# Changing a minibinder against a bacterial RNA polymerase sigma factor

The target is a bacterial RNA polymerase sigma factor, or possibly one domain of it.

Target sequence: MNPEQQTDAELVQSSLKNADNFAYLVERYESRLTRYIRRFTGLDTPSVEDILQEAFIKIYINLNDFNTSLSFSSWAYRIVHNEAINTIKKAKRKKTVPLETDEADVKNLIDILKSDSDLPEEFSRKERIKKIRDVLSMLSPKYQEILVLRYLEDMDYKTIGDVLMMPIGTVGTLVNRAKKQFKTIARKNNLIS

Starting design, an 84-residue minibinder: MYYVMFFVKRKKLEKFEEELKKTAKDAEIKVRVLKHYALIWVTDFTSLKTVREIAEEFNVGYVAFDEDDKNGLKIAYRYPRDKR

Every structure and binding outcome here is predicted, and none is measured.

The binder lays its strands and loops across the target's helices. In the middle, its Met5, Phe7, Val63 and Phe65 cover a hydrophobic patch that includes target Phe22, Phe56, Ile57, Tyr60 and Ile61. Around this patch, binder Lys9, Arg32 and Arg81 form salt bridges with acidic side chains. Each candidate is built from the best design so far and compared with it.

## Arg32Gly and Arg81Glu

Binder Arg32 rests on target Ala23 and pairs with Glu27. Binder Arg81 lies against target Asp50, forms salt bridges with Glu54 and Glu83, and hydrogen-bonds to Thr87. The predicted verdict on Arg32Gly with Arg81Glu is much worse binding.

The candidate cannot be placed reliably on the target, so its contacts are unknown. Glycine may loosen a strand, and glutamate may be repelled by the acidic surface, but the two effects cannot be separated here.

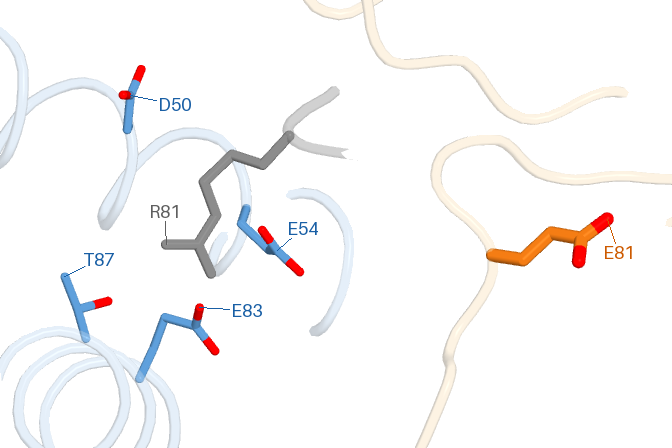
Arg81Glu overlaid on the earlier pose, with the old side chain gray, the new one orange, and target Asp50, Glu54, Glu83 and Thr87 blue. In every panel, a dashed line is a polar contact in that particular model; the discussion ignores those that don't recur across predictions.

## Lys35Arg and Tyr79Phe

In the binder's loops, Lys35 makes a backbone hydrogen bond to target Glu30, and Tyr79 lies across target Glu54, Ile57, Lys58 and Ile61. Together, Lys35Arg and Tyr79Phe appear inconsequential for predicted binding.

Phe79 keeps the same partners, suggesting that the hydroxyl is dispensable. Arg35 only grazes target Glu30 and Ser31, and binder Arg32 loses its salt bridge. Neither change is kept.

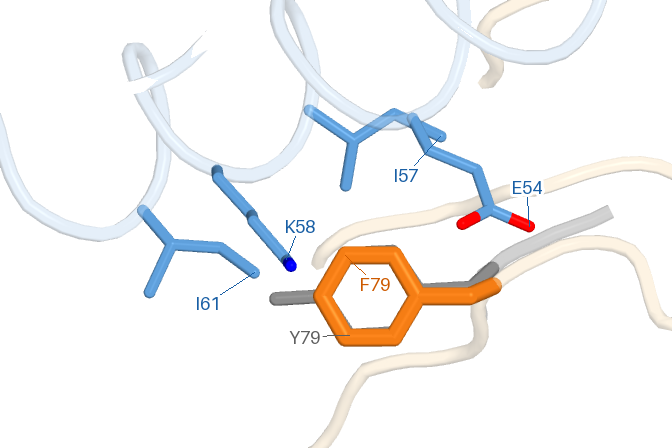
Tyr79Phe beside target Glu54, Ile57, Lys58 and Ile61.

## Lys30Tyr

Lys30, on the binder's second strand, brushes target Asp20. It is changed to tyrosine, and the predicted outcome for binding is a decline.

Tyr30 finds no lasting partner. The lysine may supply an attraction to the aspartate, since opposite charges interact without close packing.

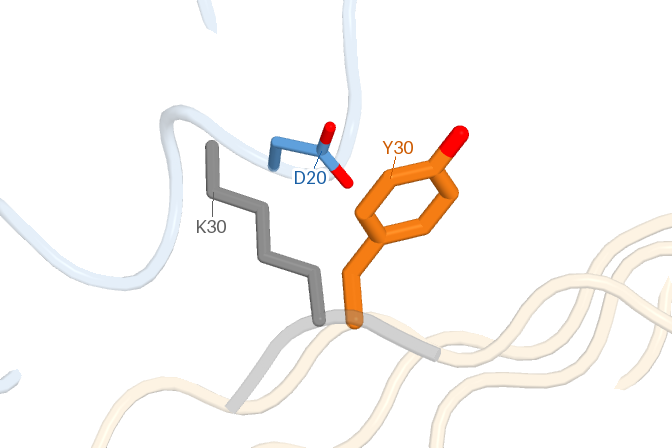
Lys30Tyr near target Asp20.

## Tyr77Leu

Tyr77, on the binder's fifth strand, leans on target Ile61. For the Tyr77Leu candidate, predicted affinity holds steady.

Leu77 just reaches target Ile57 and Ile61, so the ring's packing seems to add little. Binder Arg32 again loses its salt bridge without evident cost. Tyr77 stays.

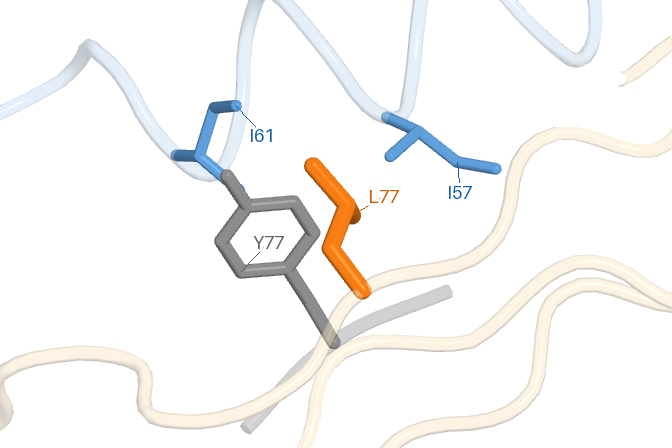
Tyr77Leu with target Ile57 and Ile61.

## Arg81His

Binder Arg81 reaches from a loop to target Asp50, Glu54, Glu83 and Thr87. The computed verdict on Arg81His is steady binding.

His81 sits against target Glu54 without the salt bridges or hydrogen bond. Those links may gain little over interactions with water. The change is not adopted.

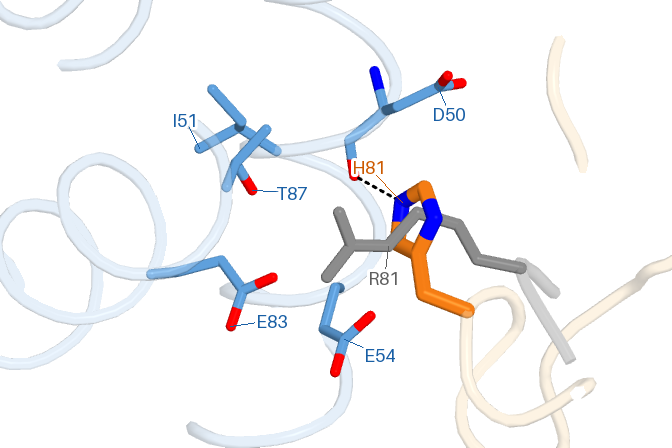
Arg81His among target Asp50, Glu54, Glu83 and Thr87.

## Arg78Asn

Arg78, on the binder's fifth strand, makes only glancing contact with target Ile57. Arg78Asn appears to make no difference to predicted binding.

Asn78 touches that residue just as lightly, as fits a peripheral position, while binder Tyr37 slips off target Glu30. Arg78 remains.

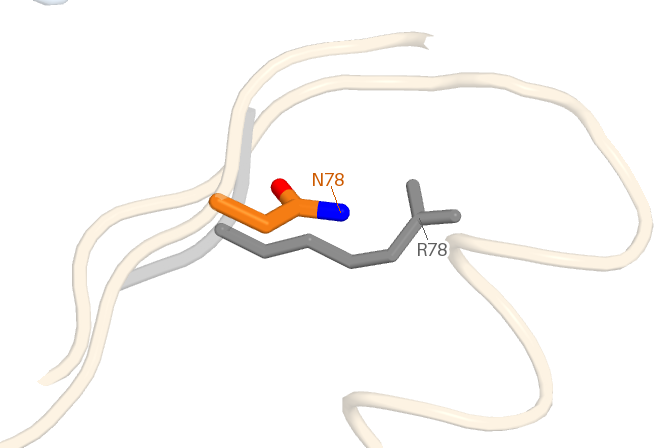
Arg78Asn, with no target residue near enough to draw.

## Arg32Asn and Arg81Lys

Binder Arg32 pairs with target Glu27, and binder Arg81 with target Glu54 and Glu83. They become asparagine and lysine respectively, and the modelled outcome is weaker binding.

Asn32 still meets target Ala23 but has no salt bridge, and Lys81 holds no persistent contact. This candidate alone cannot show which loss matters.

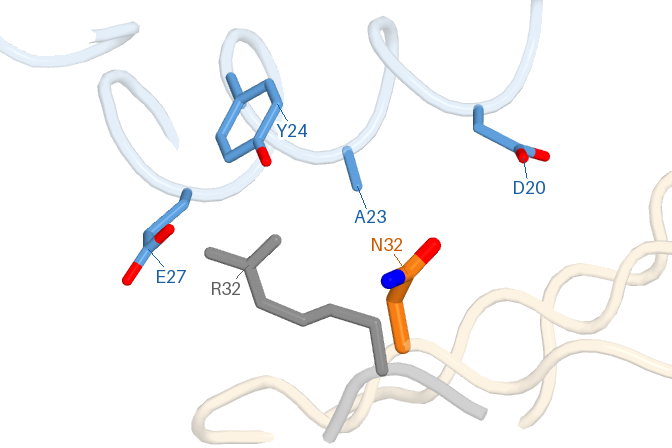
Arg32Asn with target Asp20, Ala23, Tyr24 and Glu27.

## Arg81Lys

Here only binder Arg81 changes, in its site among target Asp50, Glu54, Glu83 and Thr87. For the Arg81Lys candidate, computed affinity is about the same.

Lys81 again makes no lasting contact, which points to Arg32Asn as the likely source of the previous decline. The starting design remains the best so far.

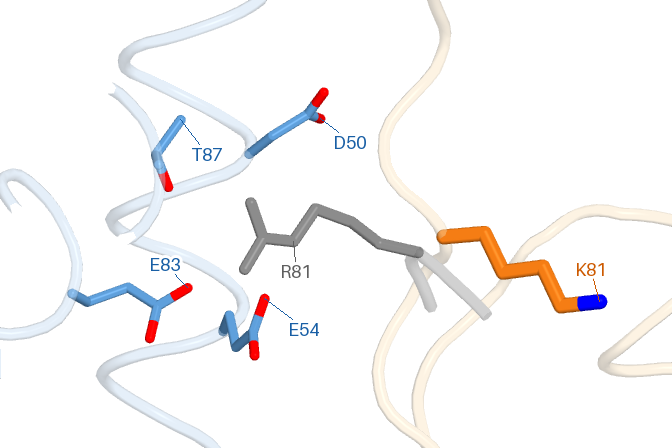
Arg81Lys near target Asp50, Glu54, Glu83 and Thr87.

## Arg32Glu

From the second strand, binder Arg32 touches target Ala23 and offers a positive charge to Glu27. The predicted verdict on Arg32Glu is worse binding.

Glu32 keeps the alanine contact, but the reversed charge probably suits this acidic region poorly. Binder Tyr77, Tyr79 and Pro80 also lose packing, and a new salt bridge from binder Arg78 to target Glu54 does not compensate.

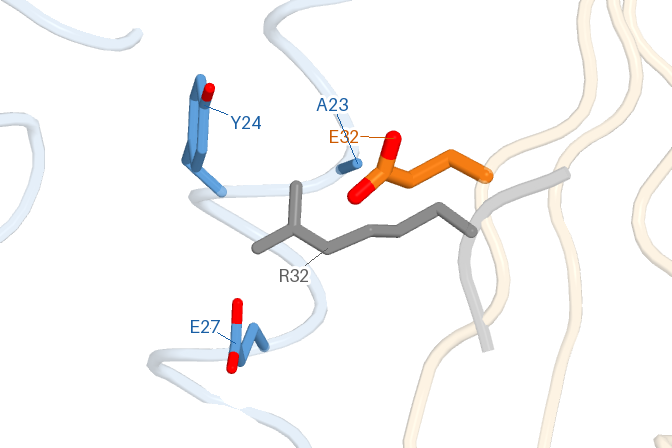
Arg32Glu beside target Ala23, Tyr24 and Glu27.

## Arg32Thr

Threonine, which is neutral and well suited to strands, replaces the binder arginine that meets target Ala23 and Glu27. Arg32Thr appears detrimental to predicted binding.

Thr32 retains only the alanine contact. Binder Arg78 gains contacts with target Glu54 and Ile61, while binder Phe7 loses a backbone hydrogen bond and Tyr77 and Tyr79 lose packing. Neutral and acidic replacements both fare worse, so arginine's charge or reach probably matters. Its salt bridge alone is an incomplete explanation, because earlier candidates lose it harmlessly.

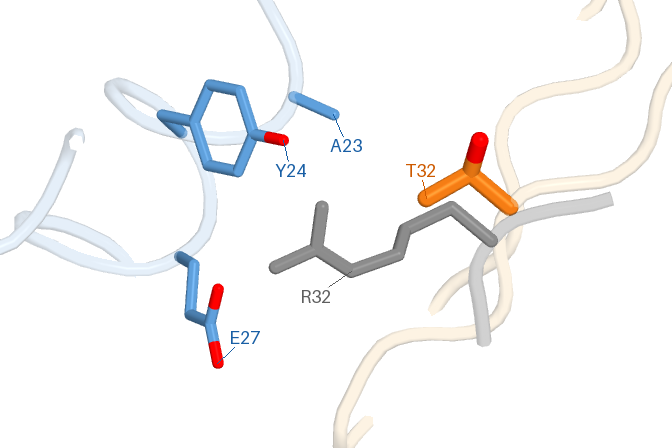
Arg32Thr beside target Ala23, Tyr24 and Glu27.

## Lys35Met

Binder Lys35 hydrogen-bonds to target Glu30 through its backbone. It is changed to methionine, and the expected outcome for binding is no change.

Met35 keeps that bond, which plausibly explains why the side chain can vary. Elsewhere, binder Asp82 approaches the similarly charged target Asp50. The change is set aside.

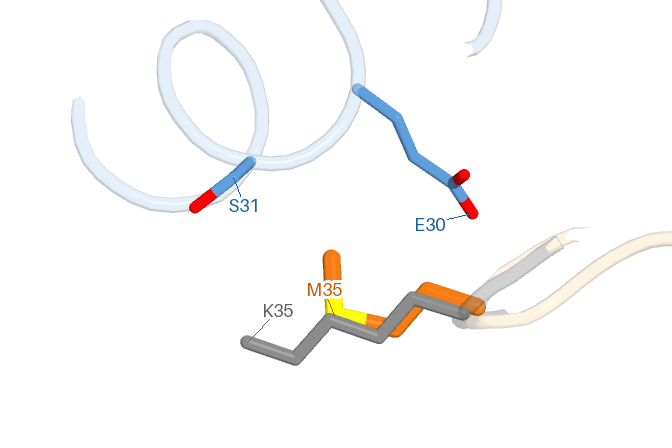
Lys35Met with target Glu30 and Ser31.

## Tyr3Gly and Pro80Ala

Binder Tyr3 covers target Ala19 and hydrogen-bonds to Asp20, while binder Pro80 rests on target Gln53 and Ile57. With Tyr3Gly and Pro80Ala together, predicted affinity holds steady.

Neither smaller residue stays in contact, and binder Phe65, Tyr77 and Tyr79 lose packing. New hydrogen bonds may offset this, from binder Glu67 and Leu73 to the backbones of target Ala19 and Leu16 respectively. Neither change is retained.

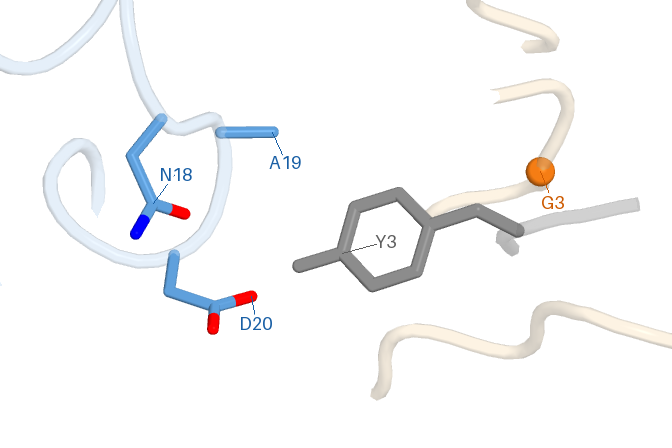
Tyr3Gly near target Asn18, Ala19 and Asp20.

## Leu73Asn

Leu73, in a binder loop, skims target Asn64. The computed verdict on Leu73Asn is improved binding.

Asn73 has no consistent target partner, so the contacts do not explain the gain. A polar side chain may simply suit this loop better. This candidate becomes the best design so far.

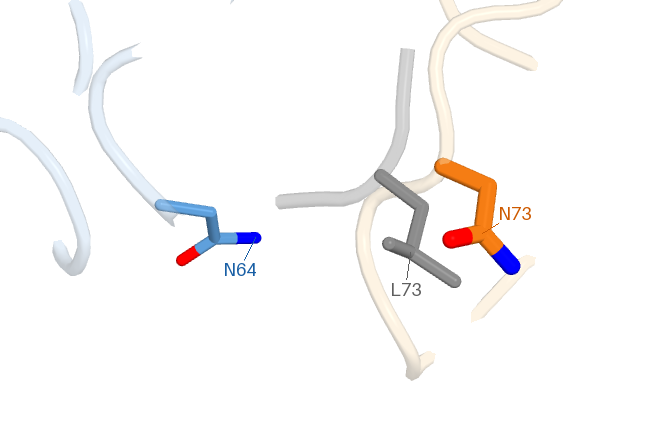
Leu73Asn near target Asn64.

## Leu34Val and Lys35Leu

In the design carrying Asn73, binder Leu34 sits on target Val26 and Glu27, and binder Lys35 brushes target Glu30 and Ser31. Leu34Val with Lys35Leu appears neutral for modelled binding.

Val34 keeps the same partners, Leu35 settles against target Glu30, and binder Leu39 gains contact with target Val26. A smaller hydrophobic residue seems sufficient at position 34, but the pair is not carried forward.

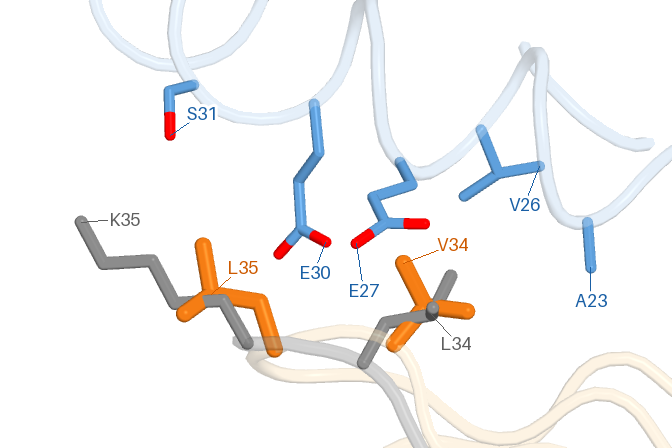
Leu34Val and Lys35Leu along target Val26, Glu27, Glu30 and Ser31.

## Tyr37Leu and Trp41Phe

On the binder's third strand, Tyr37 contacts target Glu30, Leu52 and Gln53 and hydrogen-bonds to the backbone of Glu49. Binder Trp41 covers target Ala19 and Asp20. The changes are Tyr37Leu and Trp41Phe, and the predicted outcome for binding is an improvement.

Leu37 stays against target Leu52 and Gln53 and makes a backbone hydrogen bond to Glu30, while Phe41 keeps the tryptophan's partners. Binder Met5 and Phe7 gain contact with target Phe22, although Phe7 gives up packing against target Val26 and Gln53. Binder Lys9 adds a hydrogen bond to the backbone of target Pro46.

The smaller side chains may let the strands seat more closely, though neither change can be credited alone. Both join the best design so far.

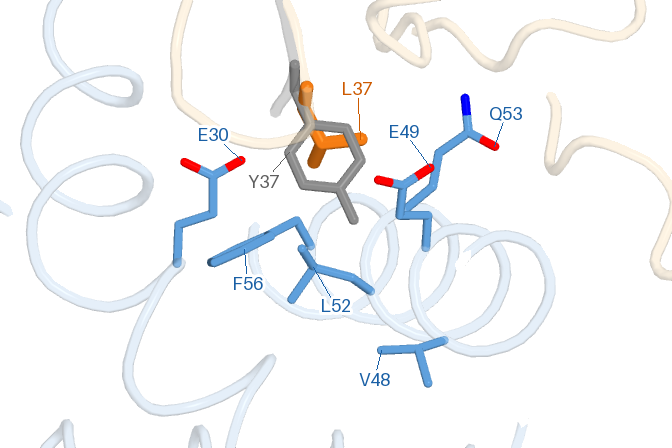
Tyr37Leu among target Glu30, Glu49, Leu52 and Gln53.

## Gly72Gln and Arg84Gln

Binder Gly72 has no regular target partner, and binder Arg84 lies near another positive charge, target Arg93. For the candidate with Gly72Gln and Arg84Gln, expected affinity is essentially unchanged.

Gln72 hydrogen-bonds to the backbone of target Lys17, Gln84 drops out of contact, and binder Phe65 reaches target Ala19. Loop flexibility may blunt these apparent gains. Neither change is kept.

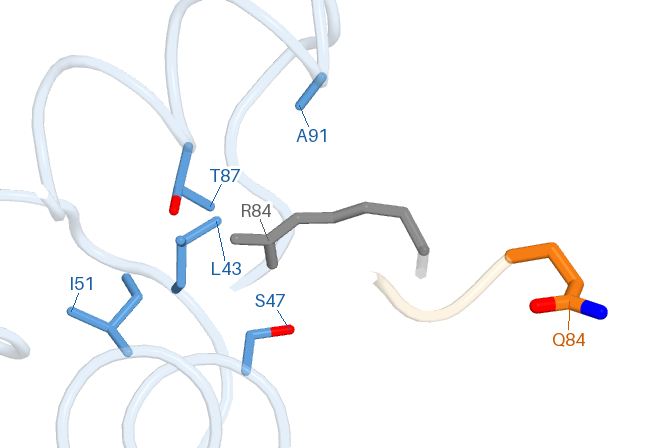
Arg84Gln with target Ser47, Ile51, Thr87 and Ala91.

## Arg81Lys and Lys83Trp

Binder Arg81 now only grazes target Glu54, and binder Lys83 has no lasting contact. The predicted verdict on Arg81Lys with Lys83Trp is steady binding.

Lys81 disengages, Trp83 rests on target Thr87, and binder Phe7 loses its backbone hydrogen bond to target Gln53. The gains and losses may cancel or may each be small. The pair is left out.

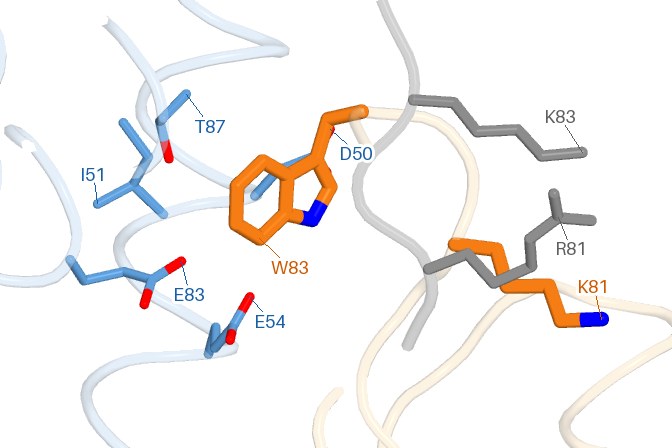
Lys83Trp and Arg81Lys near target Asp50, Glu54, Glu83 and Thr87.

## What this target wants from a binder

The best design overall carries Tyr37Leu, Trp41Phe and Leu73Asn. It is predicted to bind far better than the start, and its interface is modelled with confidence.

Final sequence: MYYVMFFVKRKKLEKFEEELKKTAKDAEIKVRVLKHLALIFVTDFTSLKTVREIAEEFNVGYVAFDEDDKNGNKIAYRYPRDKR

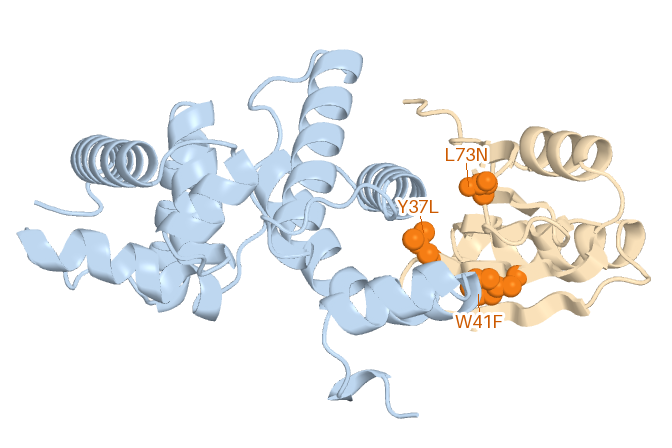
The final complex, with the target pale blue, the binder pale orange and the changed side chains as orange spheres.

The predictions favor a hydrophobic center, with binder Met5, Phe7, Val63 and Phe65 over target Phe22, Phe56, Ile57, Tyr60 and Ile61, flanked by binder Lys9 pairing with target Asp50. These binder positions are never varied, so their role is inferred from contacts. Nearby, leucine at binder position 37 and phenylalanine at 41 are jointly preferred to bulkier rings, and asparagine is preferred to leucine at 73.

They also favor long, positive side chains facing target Asp20 and Glu27, which pair with binder Lys30 and Arg32 in the final design. The changes to avoid are tyrosine at binder position 30 and shorter neutral or acidic residues at 32.

Binder positions 35 to 37 hold target Glu30 through backbone hydrogen bonds, and position 35 accepts varied side chains. Most changes from binder position 77 onward have little predicted effect, although glutamate at 81 remains suspect. An extra contact there is not enough by itself to expect tighter binding.